Nanobody changes against Vibrio ishigakensis tetraacyldisaccharide 4'-kinase

A phenylalanine on a helix, just beyond a pair of prolines, was the most distinctive residue of this site on the target, tetraacyldisaccharide 4'-kinase from Vibrio ishigakensis. Beside that helix ran a strand with a loop at either end. All structures here were predicted, and every effect on binding was judged from those models rather than measured.

Target sequence: MAINLVTGEKKPVTELGTLAAIAAIGHPPRFFNTLEQMHAEVLVTKGFTDHKALSADDIKPLMKETQSLIMTEKDAVKCRDFAEDNWWYLPVSANISQENTKTVLDKINEVLKEYGS

Starting nanobody: QVQLVESGGGLVQAGGSLRLSCAVSGRILRNYALGWFRQAPGKEREFVATITWSEGSTLYADSVKGRFTISRDTAKNMVFLQMNSLKIEDTALYYCAVAPNIPDDISELRGFVQYWGQGTQVTVSS

Predicted starting complex, target first:
Amino acid sequence: MAINLVTGEKKPVTELGTLAAIAAIGHPPRFFNTLEQMHAEVLVTKGFTDHKALSADDIKPLMKETQSLIMTEKDAVKCRDFAEDNWWYLPVSANISQENTKTVLDKINEVLKEYGS
Amino acid sequence: QVQLVESGGGLVQAGGSLRLSCAVSGRILRNYALGWFRQAPGKEREFVATITWSEGSTLYADSVKGRFTISRDTAKNMVFLQMNSLKIEDTALYYCAVAPNIPDDISELRGFVQYWGQGTQVTVSS
Repeated sequence: MAINLVTGEKKPVTELGTLAAIAAIGHPPRFFNTLEQMHAEVLVTKGFTDHKALSADDIKPLMKETQSLIMTEKDAVKCRDFAEDNWWYLPVSANISQENTKTVLDKINEVLKEYGS
Repeated sequence: QVQLVESGGGLVQAGGSLRLSCAVSGRILRNYALGWFRQAPGKEREFVATITWSEGSTLYADSVKGRFTISRDTAKNMVFLQMNSLKIEDTALYYCAVAPNIPDDISELRGFVQYWGQGTQVTVSS
């Protein structure tokens, strides 16, 4: 469930329409891969250096062909003062709990097959 | 999801030329930066060249500037690295790579890479 930066409304990422996605974290592709696994309709992605001070000028050009913007929860803290009505974030718990369980189990099983078989 | 398959590596004499190819499958987003990294034994994987998918803007490592040329064919979903005036120091495993964009600090590009190929070996002999 994504959360609106302005209203706090909750929606599945698949119901947000076309998305621009941003991340200013240590490894931005981790967030973009999560959105892909959740089947979000992402048309453009942009990573920034960790701890970048984001501005509307950094973000608005990315959205000229998209309906909404999505970002990490960490980045949402930085953007609240200038957020617009179609800006959303993905909470940390939604990133981890549902989409990665099978991947973790598959990796564990792969390791066990190598040592046990 | 994006998959990358490199080809065109091989053995070549110093001063010679090779052309590497990377076939890209899956969705290529407009803002993607595609490029090449290389890794010699015992060294870190290092940046070689990158090209922006939609704009075709290029950037090169200083060690290859003027000798290597990156290009892409958007109709065939391919990226190429033309390597001229090869030196023994160019010997490495060459990886095709895709990043969401070129970061402001190019030294961070390796950490921005979202998809890697398996690599193709280039060996330059004296």

Residues are numbered sequentially along each chain, not by an antibody scheme. Every change was made in the binder, on top of the best design so far.

1. The first design combined p.Phe112Val and p.Gln114Tyr in CDR3. Phe112 had rested against the target's Pro28, Gly47 and Phe48, while Gln114 had touched target Pro29 and hydrogen-bonded to Asn33. The pair came out far behind in the prediction, and no reliable binding position was found. Valine probably could not fill the ring's space, and tyrosine may have been too bulky beside the helix, but their effects could not be separated.

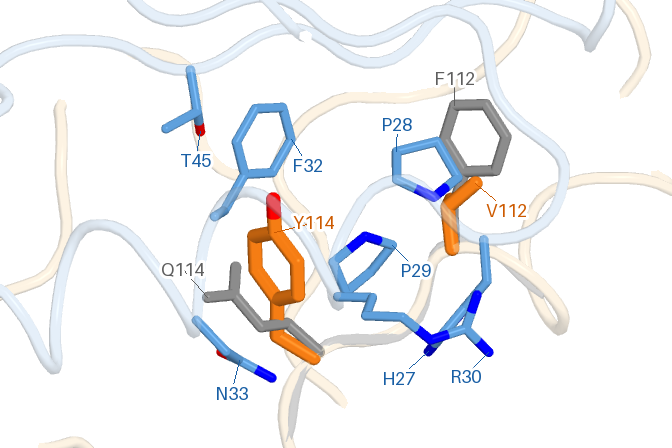
Changes p.Gln114Tyr and p.Phe112Val laid onto the earlier pose near target Pro28, Pro29 and Asn33, with old side chains gray, new ones orange and target residues blue. In every panel, a dashed line is a polar contact in that particular model; a bond that most other predictions lack is treated as absent in the text.

2. Next, p.Arg30His in CDR1 came with p.Pro100Tyr in CDR3. Arg30 had formed a salt bridge with target Glu65, and Pro100 had sat against target Phe32 and Thr45. The calculation strongly disfavored this design and gave no dependable complex. Either the loss of charge or a large ring in proline's compact space could have been responsible.

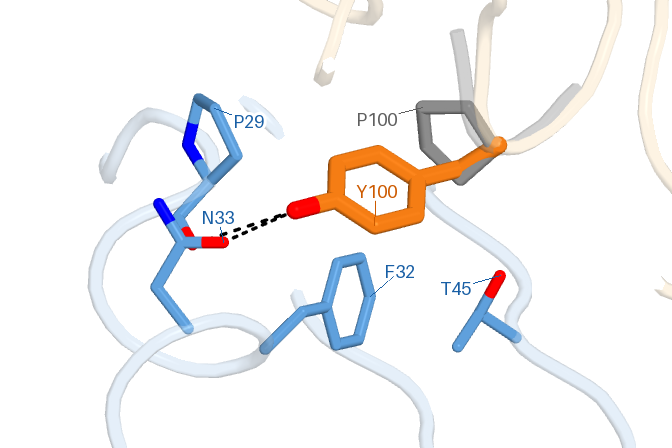
Change p.Pro100Tyr with target Pro29, Phe32, Asn33 and Thr45.

3. The single change p.Phe112Met replaced the ring lying against target Pro28, Gly47 and Phe48. Predicted affinity decreased. Methionine reached only Gly47, and the binder's Asn101 lost its packing against that same glycine. Glycine has no side chain and leaves its backbone exposed, so a flat ring likely covered this patch better than a flexible chain could.

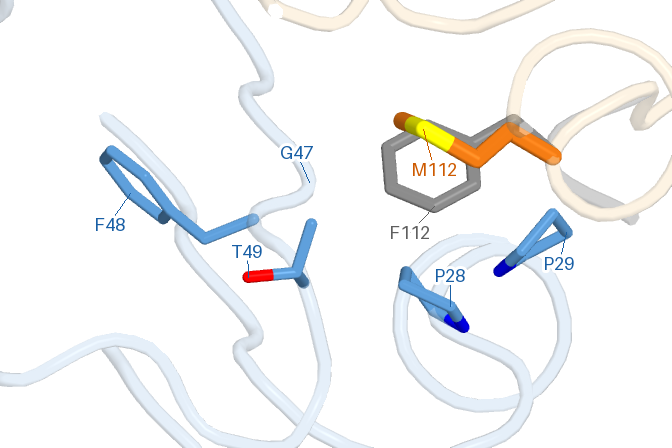
Change p.Phe112Met with target Pro28, Gly47 and Phe48.

4. This design paired p.Asn101Ile with p.Gly111Ser, both in CDR3. Asn101 had lain against target Lys46 and Gly47 and hydrogen-bonded to the Gly47 backbone; Gly111 had used its own backbone to bond with target His27. The design was predicted to bind far worse, with no trustworthy placement. Isoleucine's side chain cannot hydrogen-bond, a plausible cause, though serine may have contributed.

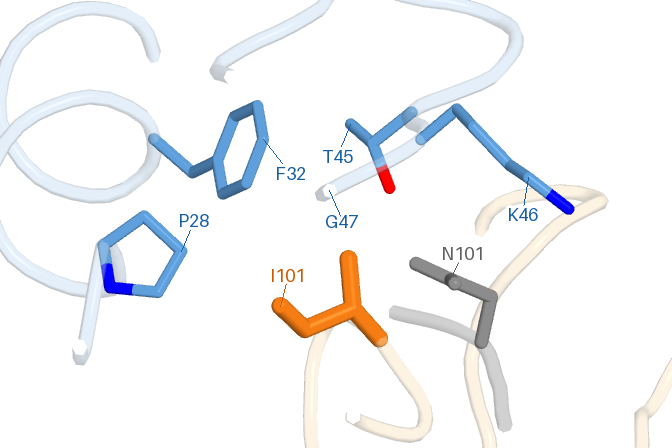
Change p.Asn101Ile with target Thr45, Lys46 and Gly47.

5. Here p.Arg30His was tried alone, removing the arginine that paired with target Glu65. Predicted affinity was essentially unchanged, and the starting design remained the best so far. Histidine only grazed target Leu43. The salt bridge therefore seemed dispensable, as solvent-exposed ones often are, which pointed to Tyr100 as the likelier problem in design 2.

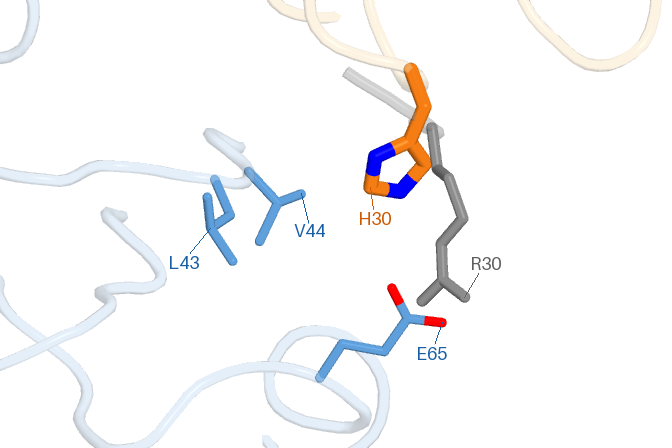
Change p.Arg30His with target Leu43, Val44 and Glu65.

6. With p.Phe112Asn, a small amide replaced the ring that met target Pro28, Gly47 and Phe48. Predicted affinity was far lower, and the binder could not be placed with confidence. Asparagine presumably offered too little nonpolar surface to cover this patch.

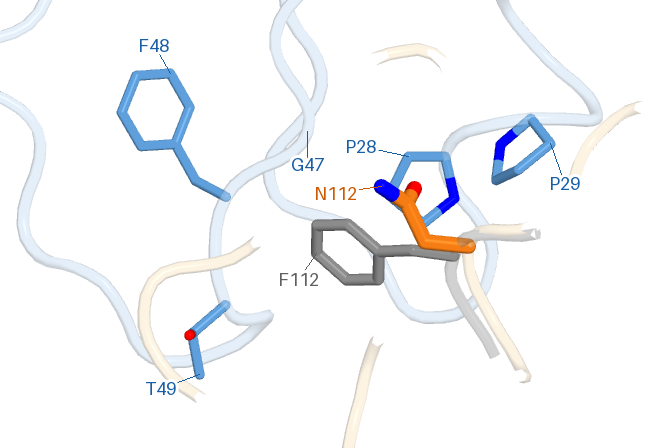
Change p.Phe112Asn with target Pro28, Gly47 and Phe48.

7. Changes p.Pro100Gln and p.Tyr115Asp altered the CDR3 residues that had, respectively, touched target Phe32 and Thr45 and hydrogen-bonded to target Glu36. Together they came out far behind in the prediction, without a credible complex. Aspartate could have been repelled by Glu36, and glutamine brought a longer, polar chain toward Phe32. Neither was tested alone.

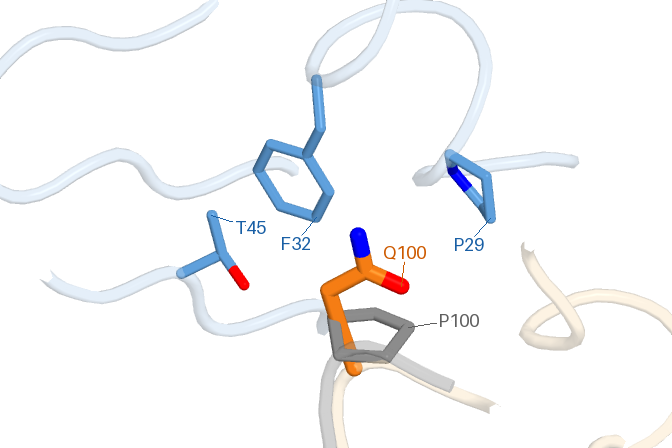
Change p.Pro100Gln with target Pro29, Phe32 and Thr45.

8. Changes p.Pro100Val and p.Gly111Tyr replaced the proline against target Phe32 and Thr45 and the glycine whose backbone bonded to target His27. The calculation favored this design, making it the best so far, and both changes were carried forward. Val100 packed against Phe32, while Tyr111 merely brushed the target from Gly26 to Pro29. The His27 bond was gone, as was the contact between binder Glu108 and target Thr49. Compact, nonpolar valine plausibly suited Phe32, but the contacts did not explain the gain, and neither change could be credited alone.

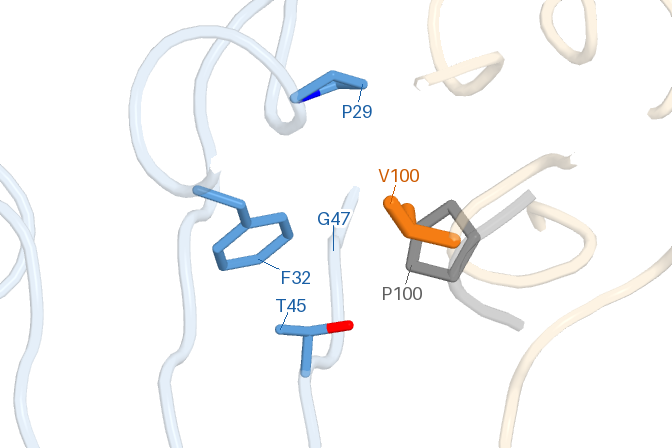
Change p.Pro100Val with target Pro29, Phe32, Thr45 and Gly47.

9. The next design combined p.Leu29Phe in CDR1 with p.Asn101Lys. Leu29 had touched target Leu43 and Val44, and Asn101 had packed along target Lys46 and Gly47, bonding to the latter's backbone. Predicted affinity decreased sharply, and no convincing pose emerged. Lysine probably could not reproduce the short amide's bond and would have brought positive charge near Lys46, although this design alone could not clear Phe29.

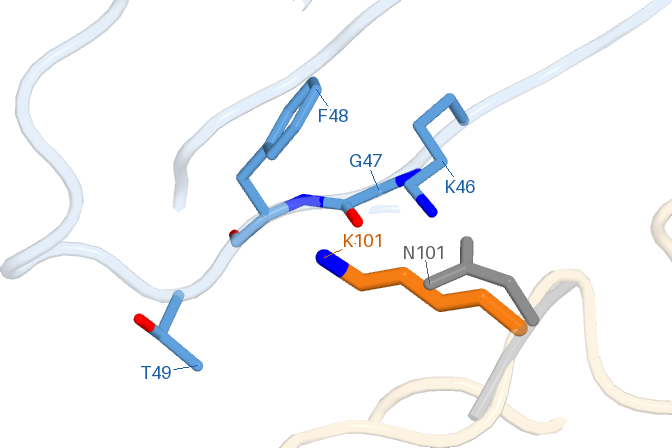
Change p.Asn101Lys laid onto the earlier pose near target Lys46, Gly47, Phe48 and Thr49.

10. Change p.Phe112Pro put proline where the aromatic ring had contacted target Pro28, Gly47 and Phe48. It was heavily disfavored by the calculation, which yielded no reliable complex. Like the earlier replacements here, proline lacked a broad, flat face, and it may also have distorted the loop.

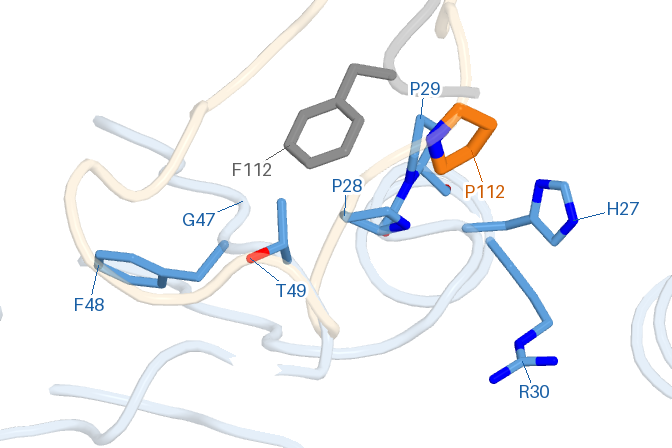
Change p.Phe112Pro laid onto the earlier pose near target Pro28, Gly47 and Phe48.

11. Change p.Gln114Leu acted on the residue that touched target Pro29 and hydrogen-bonded to Asn33. The design was predicted to bind much worse, and its position on the target was uncertain. Leucine is of similar size but has no polar tip, suggesting that the bond to Asn33 mattered. That also fitted design 1, where the amide was likewise removed.

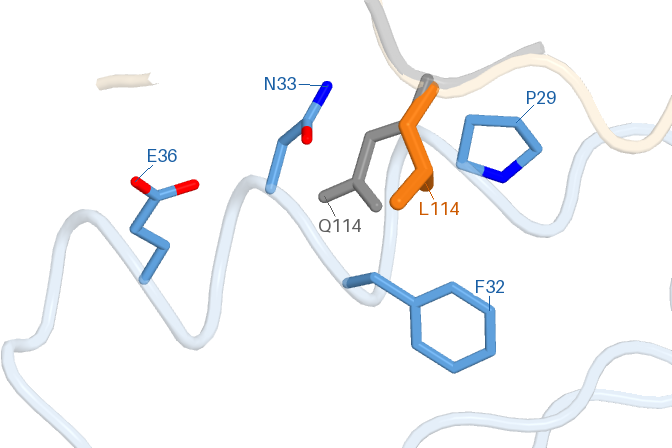
Change p.Gln114Leu with target Pro29, Phe32, Asn33 and Glu36.

12. In CDR3, p.Val113Ile enlarged a residue that had only skimmed target Pro29. It came out about level in the prediction and was not kept. Isoleucine lightly touched target His27 and Pro29, and the binder's framework Gln1 gained packing against target Glu36. Position 113 seemed too peripheral for one extra carbon to matter.

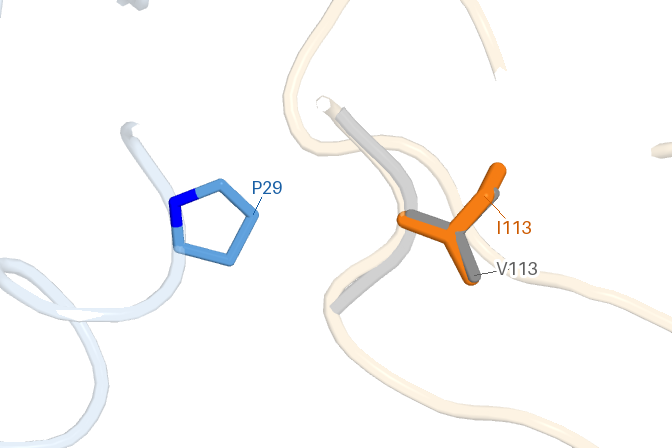
Change p.Val113Ile with target Pro29.

13. This design joined p.Leu29Phe with p.Tyr111Asn. Leu29 had lain against target Leu43 and Val44, while Tyr111 had made only glancing contact with target Gly26 through Pro29. Predicted affinity increased, and both changes entered the best design so far. Phe29 packed against target Val42, Leu43 and Thr45, Asn111 restored the binder's backbone bond to His27, and binder Gln1 gained packing against Glu36. Broader nonpolar coverage, the recovered bond or both could have helped. Since Phe29 was tolerated here, Lys101 became the main suspect in design 9.

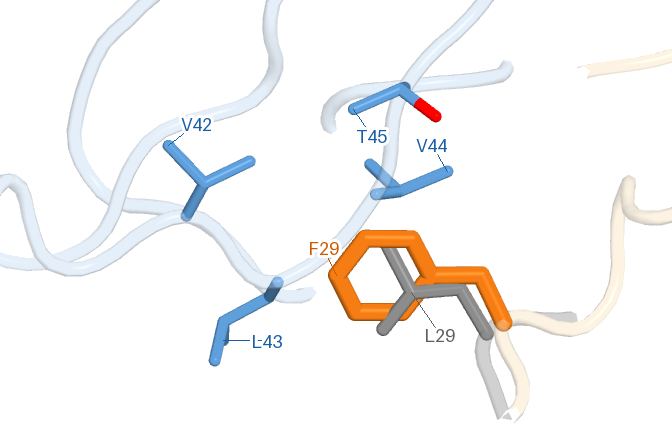
Change p.Leu29Phe with target Val42, Leu43, Val44 and Thr45.

14. Changes p.Arg27Trp in CDR1 and p.Val100Leu came together. Arg27 had hydrogen-bonded to the backbone of target Val42 and touched Leu43, and Val100 had rested on target Phe32. The design fell far behind in the prediction, leaving no dependable pose. Tryptophan may have been too bulky. Alternatively, leucine may have crowded Phe32, consistent with the poor showing of designs carrying tyrosine or glutamine at position 100.

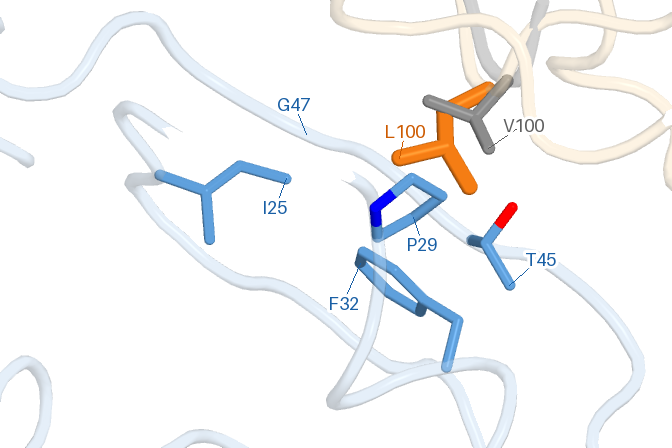
Change p.Val100Leu with target Ile25, Pro29, Phe32 and Thr45.

15. In CDR1, p.Asn31Leu replaced an amide that, in the best design so far, hydrogen-bonded to the backbone of target Thr45. Predicted affinity was higher, and the change was kept. Leucine packed against target Val44 and Lys46, while binder Arg27 lost its bond to the Val42 backbone. Covering valine and, presumably, the nonpolar stem of lysine apparently outweighed the lost hydrogen bonds.

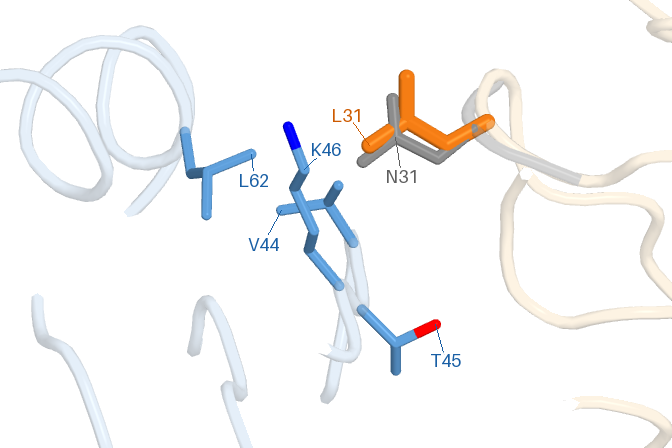
Change p.Asn31Leu with target Val44, Thr45, Lys46 and Leu62.

Design 15 was the best overall, carrying p.Leu29Phe, p.Asn31Leu, p.Pro100Val and p.Gly111Asn relative to the start. It was predicted to bind far better than the starting nanobody, with a confidently modelled interface. In that model, binder Glu108 touched target Thr49, and binder Asp104 formed a salt bridge with target Lys52.

Final sequence: QVQLVESGGGLVQAGGSLRLSCAVSGRIFRLYALGWFRQAPGKEREFVATITWSEGSTLYADSVKGRFTISRDTAKNMVFLQMNSLKIEDTALYYCAVAVNIPDDISELRNFVQYWGQGTQVTVSS

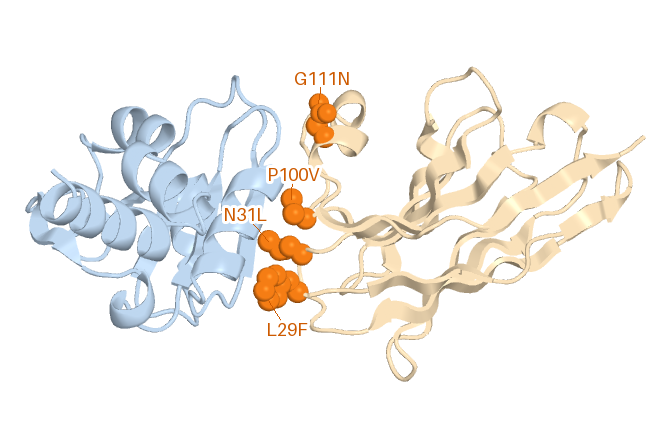
The whole final complex, with the target pale blue, the binder pale orange and side chains that differ from the start as orange spheres.

Overall, the predictions favored a binder with an aromatic ring at 112 over target Pro28, Gly47 and Phe48, and glutamine at 114 bonding to target Asn33. They favored nonpolar CDR1 side chains along target Val42 to Lys46, most clearly leucine at 31, with phenylalanine at 29 supported as part of a pair. Other preferences also rested on paired changes: a compact nonpolar residue at 100 against target Phe32, asparagine at 101 for the Gly47 backbone, and a residue at 111 that allowed the backbone bond to His27, although that bond was not essential. Binder positions 30 and 113 seemed to matter little. The clearest things to avoid were losing the ring at 112 or the amide at 114, followed less certainly by longer side chains at 100, isoleucine or lysine at 101, and negative charge at 115 facing target Glu36.